A phenylalanine sits on a helix of this target, surrounded mostly by lysines, so a binder here has to offer something greasy and something acidic within a small area. The target is the UPF0102 protein GX148_01630 from Clostridia, and the binder is a nanobody. Structures and binding effects alike come from a prediction model: they are reasonable guesses, not measurements.

Target sequence: MNNSTFGRAGEEKAAAFLKIKGYKIIAVNYSSSGGEIDIVAFKRGTLSFTEVKSRSGDGFGLPHEAVDQAKQAKIKKAADGFLREQAAENKIPVYSKLLKRNIYRRIKKRRFDIVEVHMTRNLEAEHINIIENAF

Starting nanobody: EVQLVESGGGLVQPGGSLRLSCAASGFTISSAIMAWFRQAPGKEREFVAESFRDDPPEYGASVVGRFTMSRDDSKNTVYLQMNSLRAEDTAVYYCAARRLLSGGTLRSYWGQGTLVTVSS

The two are predicted to dock like this:
């Protein structure tokens, strides 16, 4: 119900990371057209459809985990669904504190990203990174 | 040293109001996700409210419509305005911050808490 950025789930940590990096979180766990998107986020005209990959253990420097082609297709179908359902005329609502209301922002590009959440033993400290254009 | 110091708790009658403050030091609240949690005796800690920069605050289902979170960047302080208080709101209220440090490390910080008692 509540997607607080203080939860323990990898998706909640990824959302906190994206938020602090300047993304507005548009949706979490979005389902459409037979697929699911972990996080939909927006920053400066870029709409990110983000897959979250969580790891535990001490493996430093490992390459990001690939998303297989079947899963990529499902994510892309869900992204198309998101655009039809939530982005009329290629725009999305984003809150403006200056105007104290939602304003519509133009989507200039779409991206499929991976956010890796790497947790070491006994963790309040997590290492998090983003792989832009991962597929 | 990061510190979060809550204040403003106390005894209040049902239907009353109370305003909590959380003064932050050691970081600028504009760089962090700020939140309020509460814990009643014998219960798990419950999400109350969360705020980041210019985003609208988010609220827990049990408090939406009654509580309002705000921030004052010039005082490095966040607030929780609690209206229409009920006995069920009796809890220790905690301020929390979540920061992204250099190198991609995400870290959480908690205050000591302030007690709110709603009783006739």
């Amino acid at each position: 119900m509540n997607n607080s950025t203080f939860g323990r789930a990898g998706e909640e940590k990824a959302a906190a990371f994206l938020k602090i990096k300047g993304y507005k979180i548009i949706a979490v766990n979005y389902s459409s057209s037979g697929g699911e998107i972990d996080i939909v986020a927006f920053k400066r005209g870029t709409l990110s459809f983000t897959e979250v990959k969580s790891r535990s253990g001490d493996g430093f420097g490992l390459p990001h985990e690939a998303v297989d082609q079947a899963k990529q297709a499902k994510i892309k179908k869900a992204a198309d669904g998101f655009l039809r359902e939530q982005a009329a005329e290629n725009k999305i609502p984003v809150y403006s504190k200056l105007l104290k209301r939602n304003i519509y922002r133009r989507i200039k590009k779409r991206r499929f990203d991976i956010v890796e959440v790497h947790m070491t033993r006994n963790l309040e400290a997590e290492h998090i990174n983003i792989i832009e254009n991962a597929f | 040293e990061v510190q979060l110091v809550e204040s403003g708790g106390g005894l209040v009658q049902p239907g009353g109001s109370l305003r909590l403050s959380c003064a932050a030091s050691g970081f600028t609240i504009s760089s962090a996700i700020m939140a309020w949690f509460r814990q009643a005796p014998g219960k798990e800690r419950e999400f109350v409210a969360e705020s980041f920069r210019d985003d609208p605050p988010e609220y827990g289902a049990s408090v939406v419509g009654r509580f309002t979170m705000s921030r004052d960047d010039s005082k490095n302080t966040v607030y929780l305005q609690m209206n229409s208080l009920r006995a069920e709101d009796t809890a220790v209220y905690y301020c929390a911050a979540r920061r992204l440090l250099s190198g991609g490390t995400l870290r959480s910080y908690w205050g000591q808490g302030t007690l709110v008692t709603v009783s006739s």

Numbering runs sequentially along each chain, not by an antibody scheme. The phenylalanine is Phe17, on a helical stretch with Lys13, Ala16, Lys19, Ile20 and Lys21. Beside it lie Lys24 and Tyr95, Lys97 in a loop, and an edge running from Glu124 to Ile128.

In the starting model, the binder's Ile33 (CDR1) and Phe52 (CDR2) cover Lys19 and Ile20. Three CDR2 acids pair with lysines: Glu50 with Lys19, Asp54 with Lys97, Asp55 with Lys24. In CDR3, Leu100 reaches Phe17, Ile20 and Lys21, while Leu106 covers Lys13 and Ile128. The CDR3 backbone also hydrogen-bonds along the target's edge strand.

### R98I

Arg98 is in CDR3, and in the starting design it sits close to the target's Lys13, positive facing positive. The replacement is isoleucine, which is uncharged and hydrophobic.

This change is expected to help, and R98I becomes the working design. Ile98 now rests against the target's Thr5, Phe6 and Ala16. The likely reason is that a like-charge clash gives way to hydrophobic contact.

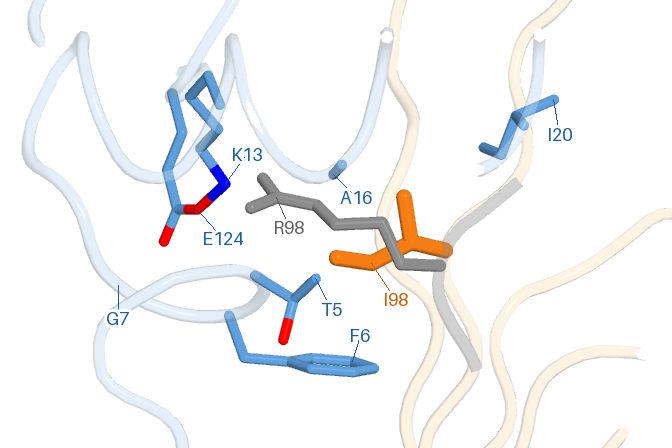
Close-up of R98I, with the old side chain in gray, the new one in orange and target residues including Thr5, Phe6, Lys13 and Ala16 in blue. The close-ups each come from a single predicted structure, whose polar contacts are dashed; a bond that most other predictions lack is treated as absent in the text.

### S30R

Ser30 is in CDR1 and has no lasting contact with the target. Arginine is much longer and brings a positive charge.

The predicted effect is neutral, so the working design stays as it was. Arg30 finds no stable partner on the target either. With neither side chain engaged, there is little reason to expect a difference.

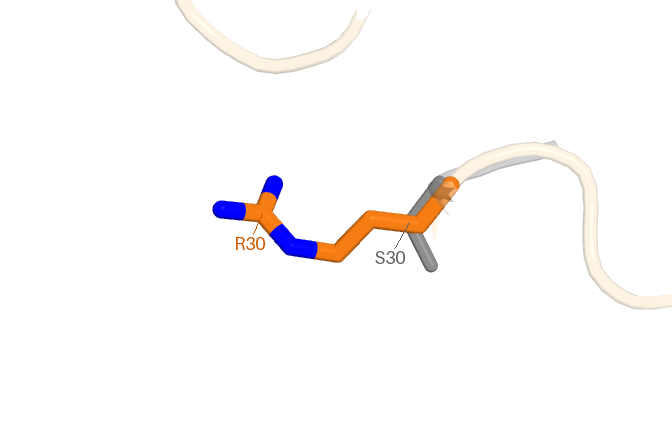
Close-up of S30R, where no target residue is near enough to be drawn.

### T105V

Thr105, in CDR3, lies against the target's Glu126, and its side chain hydrogen-bonds to that residue's backbone. Valine is similar in size but cannot make that bond.

Predicted affinity holds level, and the working design is kept. Val105 only grazes Ala125 and Glu126. Apparently the lost hydrogen bond is worth little in this model, perhaps because valine's greasier surface makes up for it.

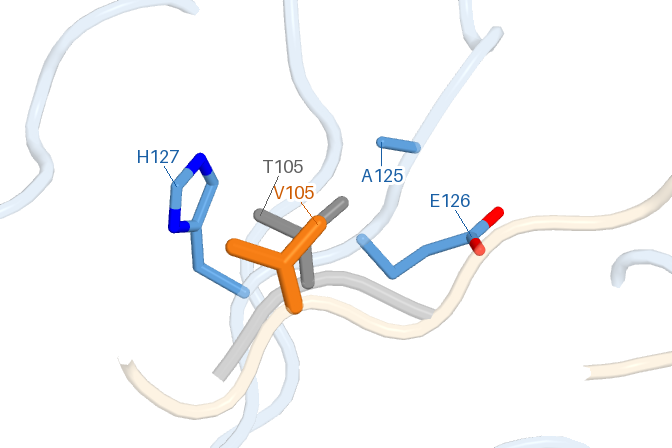
Close-up of T105V beside the target's Ala125, Glu126 and His127.

### A97D

Ala97 is a small CDR3 residue that lightly touches the target's Phe6. The replacement, aspartate, is larger and negatively charged.

The calculation strongly disfavors this variant, and it is dropped. The nanobody settles into a shifted pose in which Asp97 has no steady contact. Elsewhere, the binder's Ala35 and Phe37 come away from Phe6, and Glu50 loses a hydrogen bond to Thr5. A charge placed beside an aromatic ring is a plausible cause.

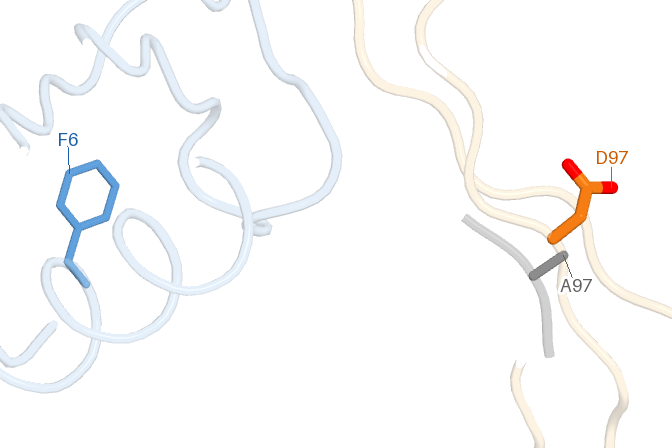
Close-up of A97D beside the target's Phe6.

### I33M

Ile33, in CDR1, is a busy contact in the working design, touching the target's Phe6, Ala16, Lys19 and Ile20. Methionine is also hydrophobic, but it is unbranched and more flexible.

Predicted binding is sharply reduced, and Ile33 stays. Met33 keeps only Lys19 from that set of neighbors. Since both residues are hydrophobic, shape probably matters more here than polarity.

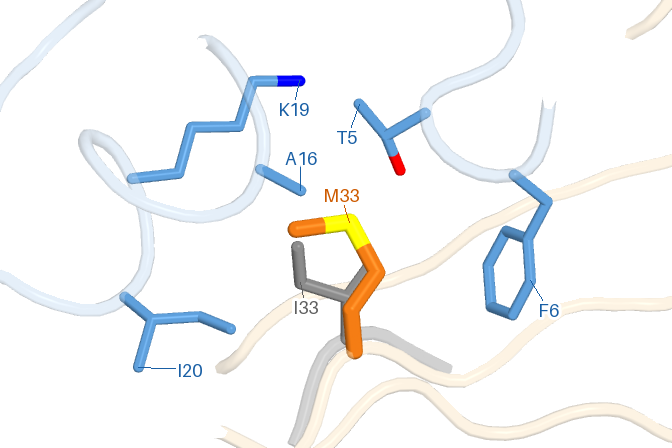
Close-up of I33M beside the target's Thr5, Phe6, Ala16, Lys19 and Ile20.

### G104N

Gly104 is in CDR3. Having no side chain, it meets the target through its backbone alone, which pairs with the backbone of Ile128. Asparagine adds a medium-sized polar side chain.

The variant is favored by the calculation and becomes the new working design, R98I/G104N. Asn104 keeps the backbone pairing and also lies against Phe17 and Ile128. Nearby, the binder's Leu106 gains contact with Phe17, and the backbone of Ser108 pairs with that of Glu124. The gain plausibly comes from filling space that glycine leaves open.

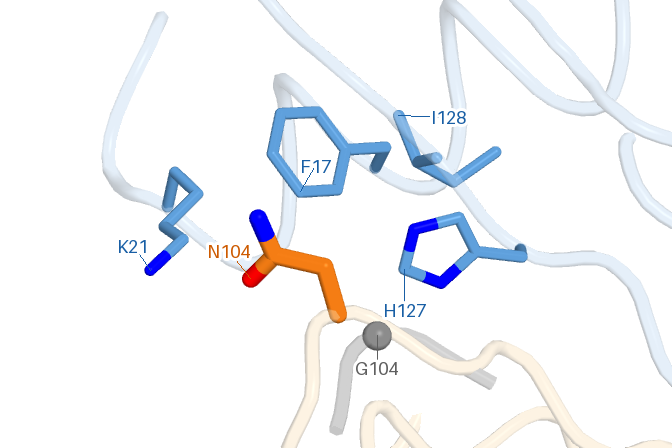
Close-up of G104N beside the target's Phe17, Lys21, His127 and Ile128.

### S108R

Ser108, near the end of CDR3, pairs with the target's Glu124 backbone to backbone. Arginine adds length and a positive charge, with both acids and a lysine nearby on the target.

Predicted binding is unchanged, and Ser108 is retained. On paper Arg108 gains a good deal: salt bridges with Glu124 and Glu126 and a side-chain hydrogen bond to the backbone of Leu123, with the original pairing intact. The binder's Arg107 also meets Ala125. However, Arg108 sits close to Lys13 too, and that repulsion may offset the gains.

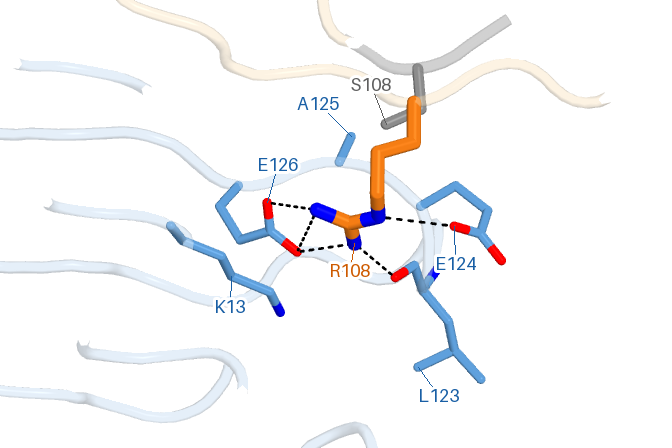
Close-up of S108R beside the target's Lys13, Leu123, Glu124, Ala125 and Glu126.

### D54Y

Asp54 is in CDR2 and lies against the target's Lys97. Tyrosine trades its negative charge for a large aromatic ring.

The calculation favors neither version, so Asp54 remains. Tyr54 also covers Lys97, and Ile33 additionally touches Thr5 and Phe6. An aromatic ring can rest on a lysine's side chain much as an acid can attract its charge, which may be why the two come out even.

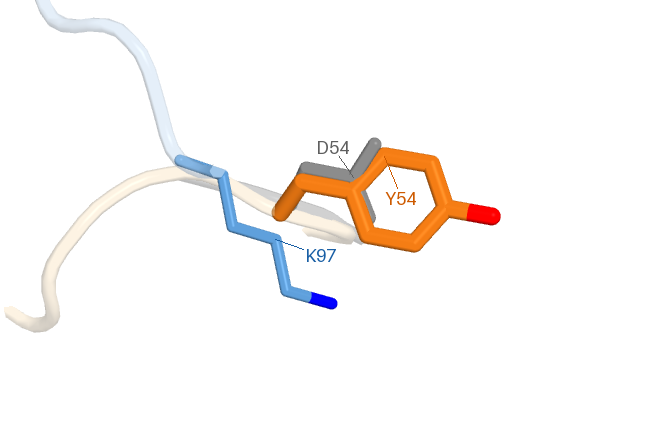
Close-up of D54Y beside the target's Lys97.

### D55S

Next door, CDR2's Asp55 forms a salt bridge with the target's Lys24. Serine is smaller and uncharged, so that pairing cannot survive.

Even so, no real change in affinity is predicted, and the working design stands. Ser55 merely brushes Lys24. The salt bridge seems to add little by itself, possibly because it is exposed to water.

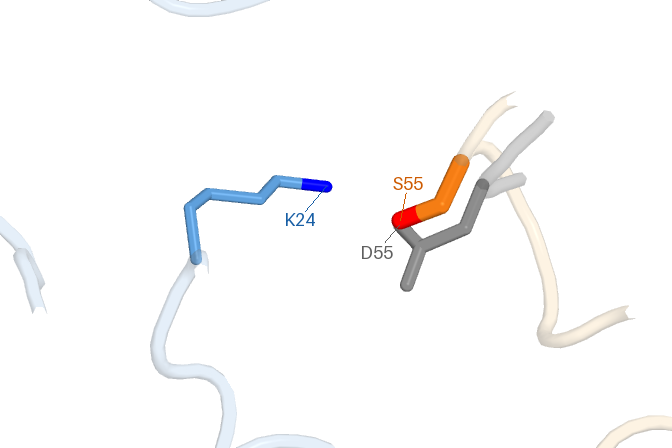
Close-up of D55S beside the target's Lys24.

### L106A

Leu106, in CDR3, covers the target's Lys13, Phe17 and Ile128, and its backbone pairs with that of Glu126. Alanine removes most of the hydrophobic side chain.

The predicted effect is strongly negative, and Leu106 is kept. The pose shifts: Ala106 still touches Phe17, but its backbone now pairs with Ile128. Ile33 loses Lys19, Pro56 loses Tyr95, and Asp55 swaps Lys24 for Lys97. A new salt bridge between the binder's Arg45 and Glu124 does not rescue the variant. The simplest reading is that too much hydrophobic surface is lost.

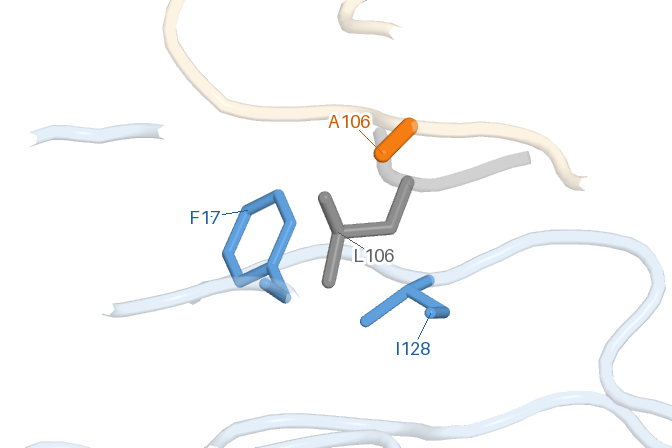
Close-up of L106A, with the old binder laid onto the new pose, beside the target's Phe17 and Ile128.

### T105V, now alongside Asn104

The valine replacement returns in a changed setting. In the current working design, Thr105 only skims the target's Ala125, Glu126 and His127, without the earlier side-chain hydrogen bond.

Once again the model sees no meaningful difference, and threonine stays. Val105 skims the same three residues, while Ile33 picks up Phe6. A side chain so lightly engaged probably has little influence either way.

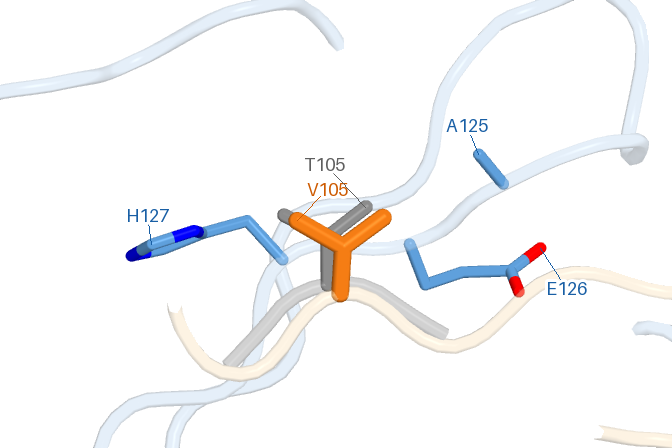
Close-up of T105V in the later design, beside the target's Ala125, Glu126 and His127.

### A96S

Ala96, at the start of CDR3, makes no lasting contact with the target. Serine is only slightly larger, but polar.

Predicted affinity neither increases nor decreases, and the working design carries on unaltered. Ser96 makes no steady contact either, which fits the flat result.

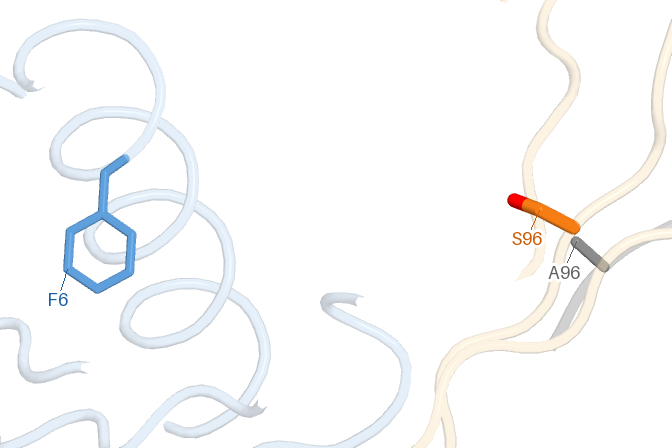
Close-up of A96S, with the target's Phe6 nearby.

### F52V

Phe52, in CDR2, spreads over the target's Lys19 and Ile20. Valine is still hydrophobic but much smaller, with no ring.

The variant is predicted to bind about as well as its parent, so Phe52 stays. Val52 holds on to Lys19 but loses Ile20. Meanwhile, the binder's Arg53 touches Gly22 and Asp55 lies against Lys24. Those new contacts may compensate for the smaller side chain.

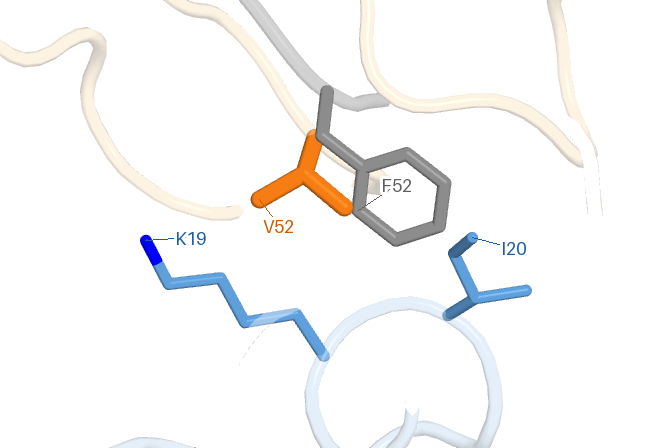
Close-up of F52V beside the target's Lys19 and Ile20.

### E50T

Glu50, in CDR2, forms a salt bridge with the target's Lys19. Threonine is shorter and carries no charge.

The calculation leaves binding where it was, and Glu50 is retained. Thr50 has no steady contact at all. Lys19 still has another acidic partner in the binder's Glu58, which may soften the loss.

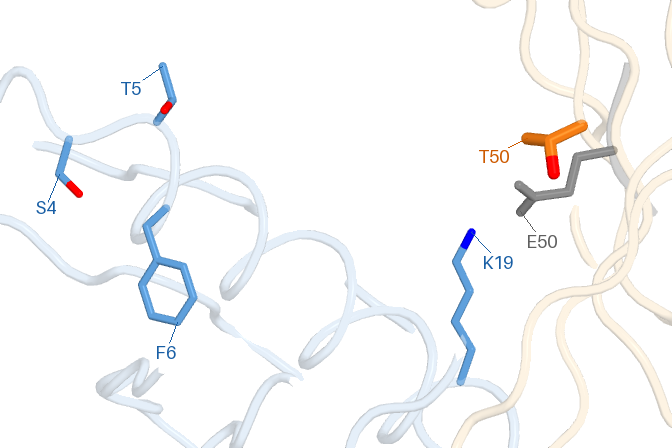
Close-up of E50T beside the target's Ser4, Thr5, Phe6 and Lys19.

### E58Q

Glu58, also in CDR2, is that second partner for Lys19. Glutamine keeps nearly the same size and shape but drops the charge.

Here too the predicted effect is negligible, and Glu58 stays. Gln58 leaves Lys19 and just reaches Asn3, while Ile33 gains Thr5. With Glu50 still available to Lys19, losing one of two acids may be tolerable.

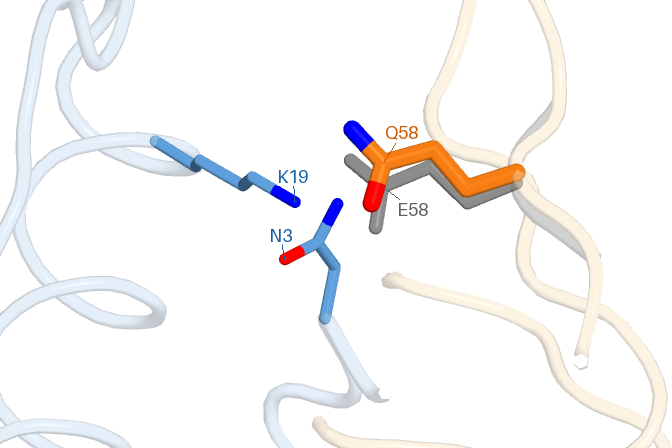
Close-up of E58Q beside the target's Asn3 and Lys19.

### Where the design ends up

The best design overall is R98I/G104N, predicted to be far better than the starting nanobody, though the model is only moderately confident in its interface.

Final nanobody: EVQLVESGGGLVQPGGSLRLSCAASGFTISSAIMAWFRQAPGKEREFVAESFRDDPPEYGASVVGRFTMSRDDSKNTVYLQMNSLRAEDTAVYYCAAIRLLSGNTLRSYWGQGTLVTVSS

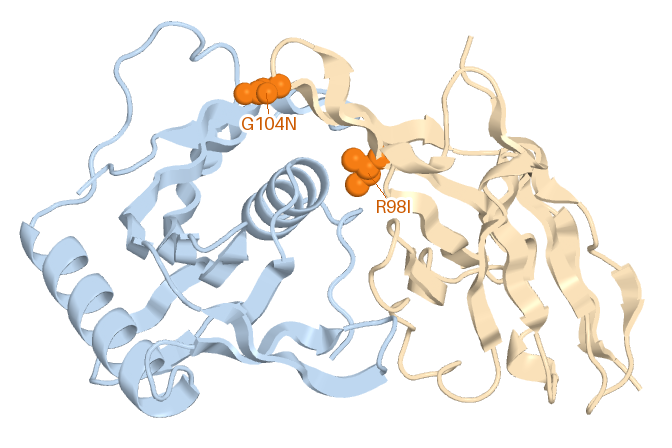
The whole final complex, with the target in pale blue, the binder in pale orange and the side chains that differ from the start as orange spheres.

### What this target wants from a binder

The predictions favor a hydrophobic core set against the Phe17 helix. Position 33 wants isoleucine, since even methionine is costly there. Position 106 wants a full-sized hydrophobic side chain such as leucine, not alanine. At 98, near Lys13, isoleucine is preferred to arginine, and at 104 asparagine is preferred to glycine. Position 97 should stay small and uncharged: aspartate there is predicted to be badly disruptive. Leu100 also touches Phe17, but no replacement tests it.

The acids facing the lysines make chemical sense, yet replacing Asp54, Asp55, Glu50 or Glu58 one at a time changes little. Whether losing several together would matter remains open. Positions 30, 52, 96, 105 and 108 also tolerate the replacements tried, which leaves them room to serve other needs.

The broader lesson is that adding contacts is no guarantee of a predicted gain, as S108R shows. For this site, the model favors protecting the hydrophobic contacts first, keeping positive charge away from Lys13, and treating single surface salt bridges as optional.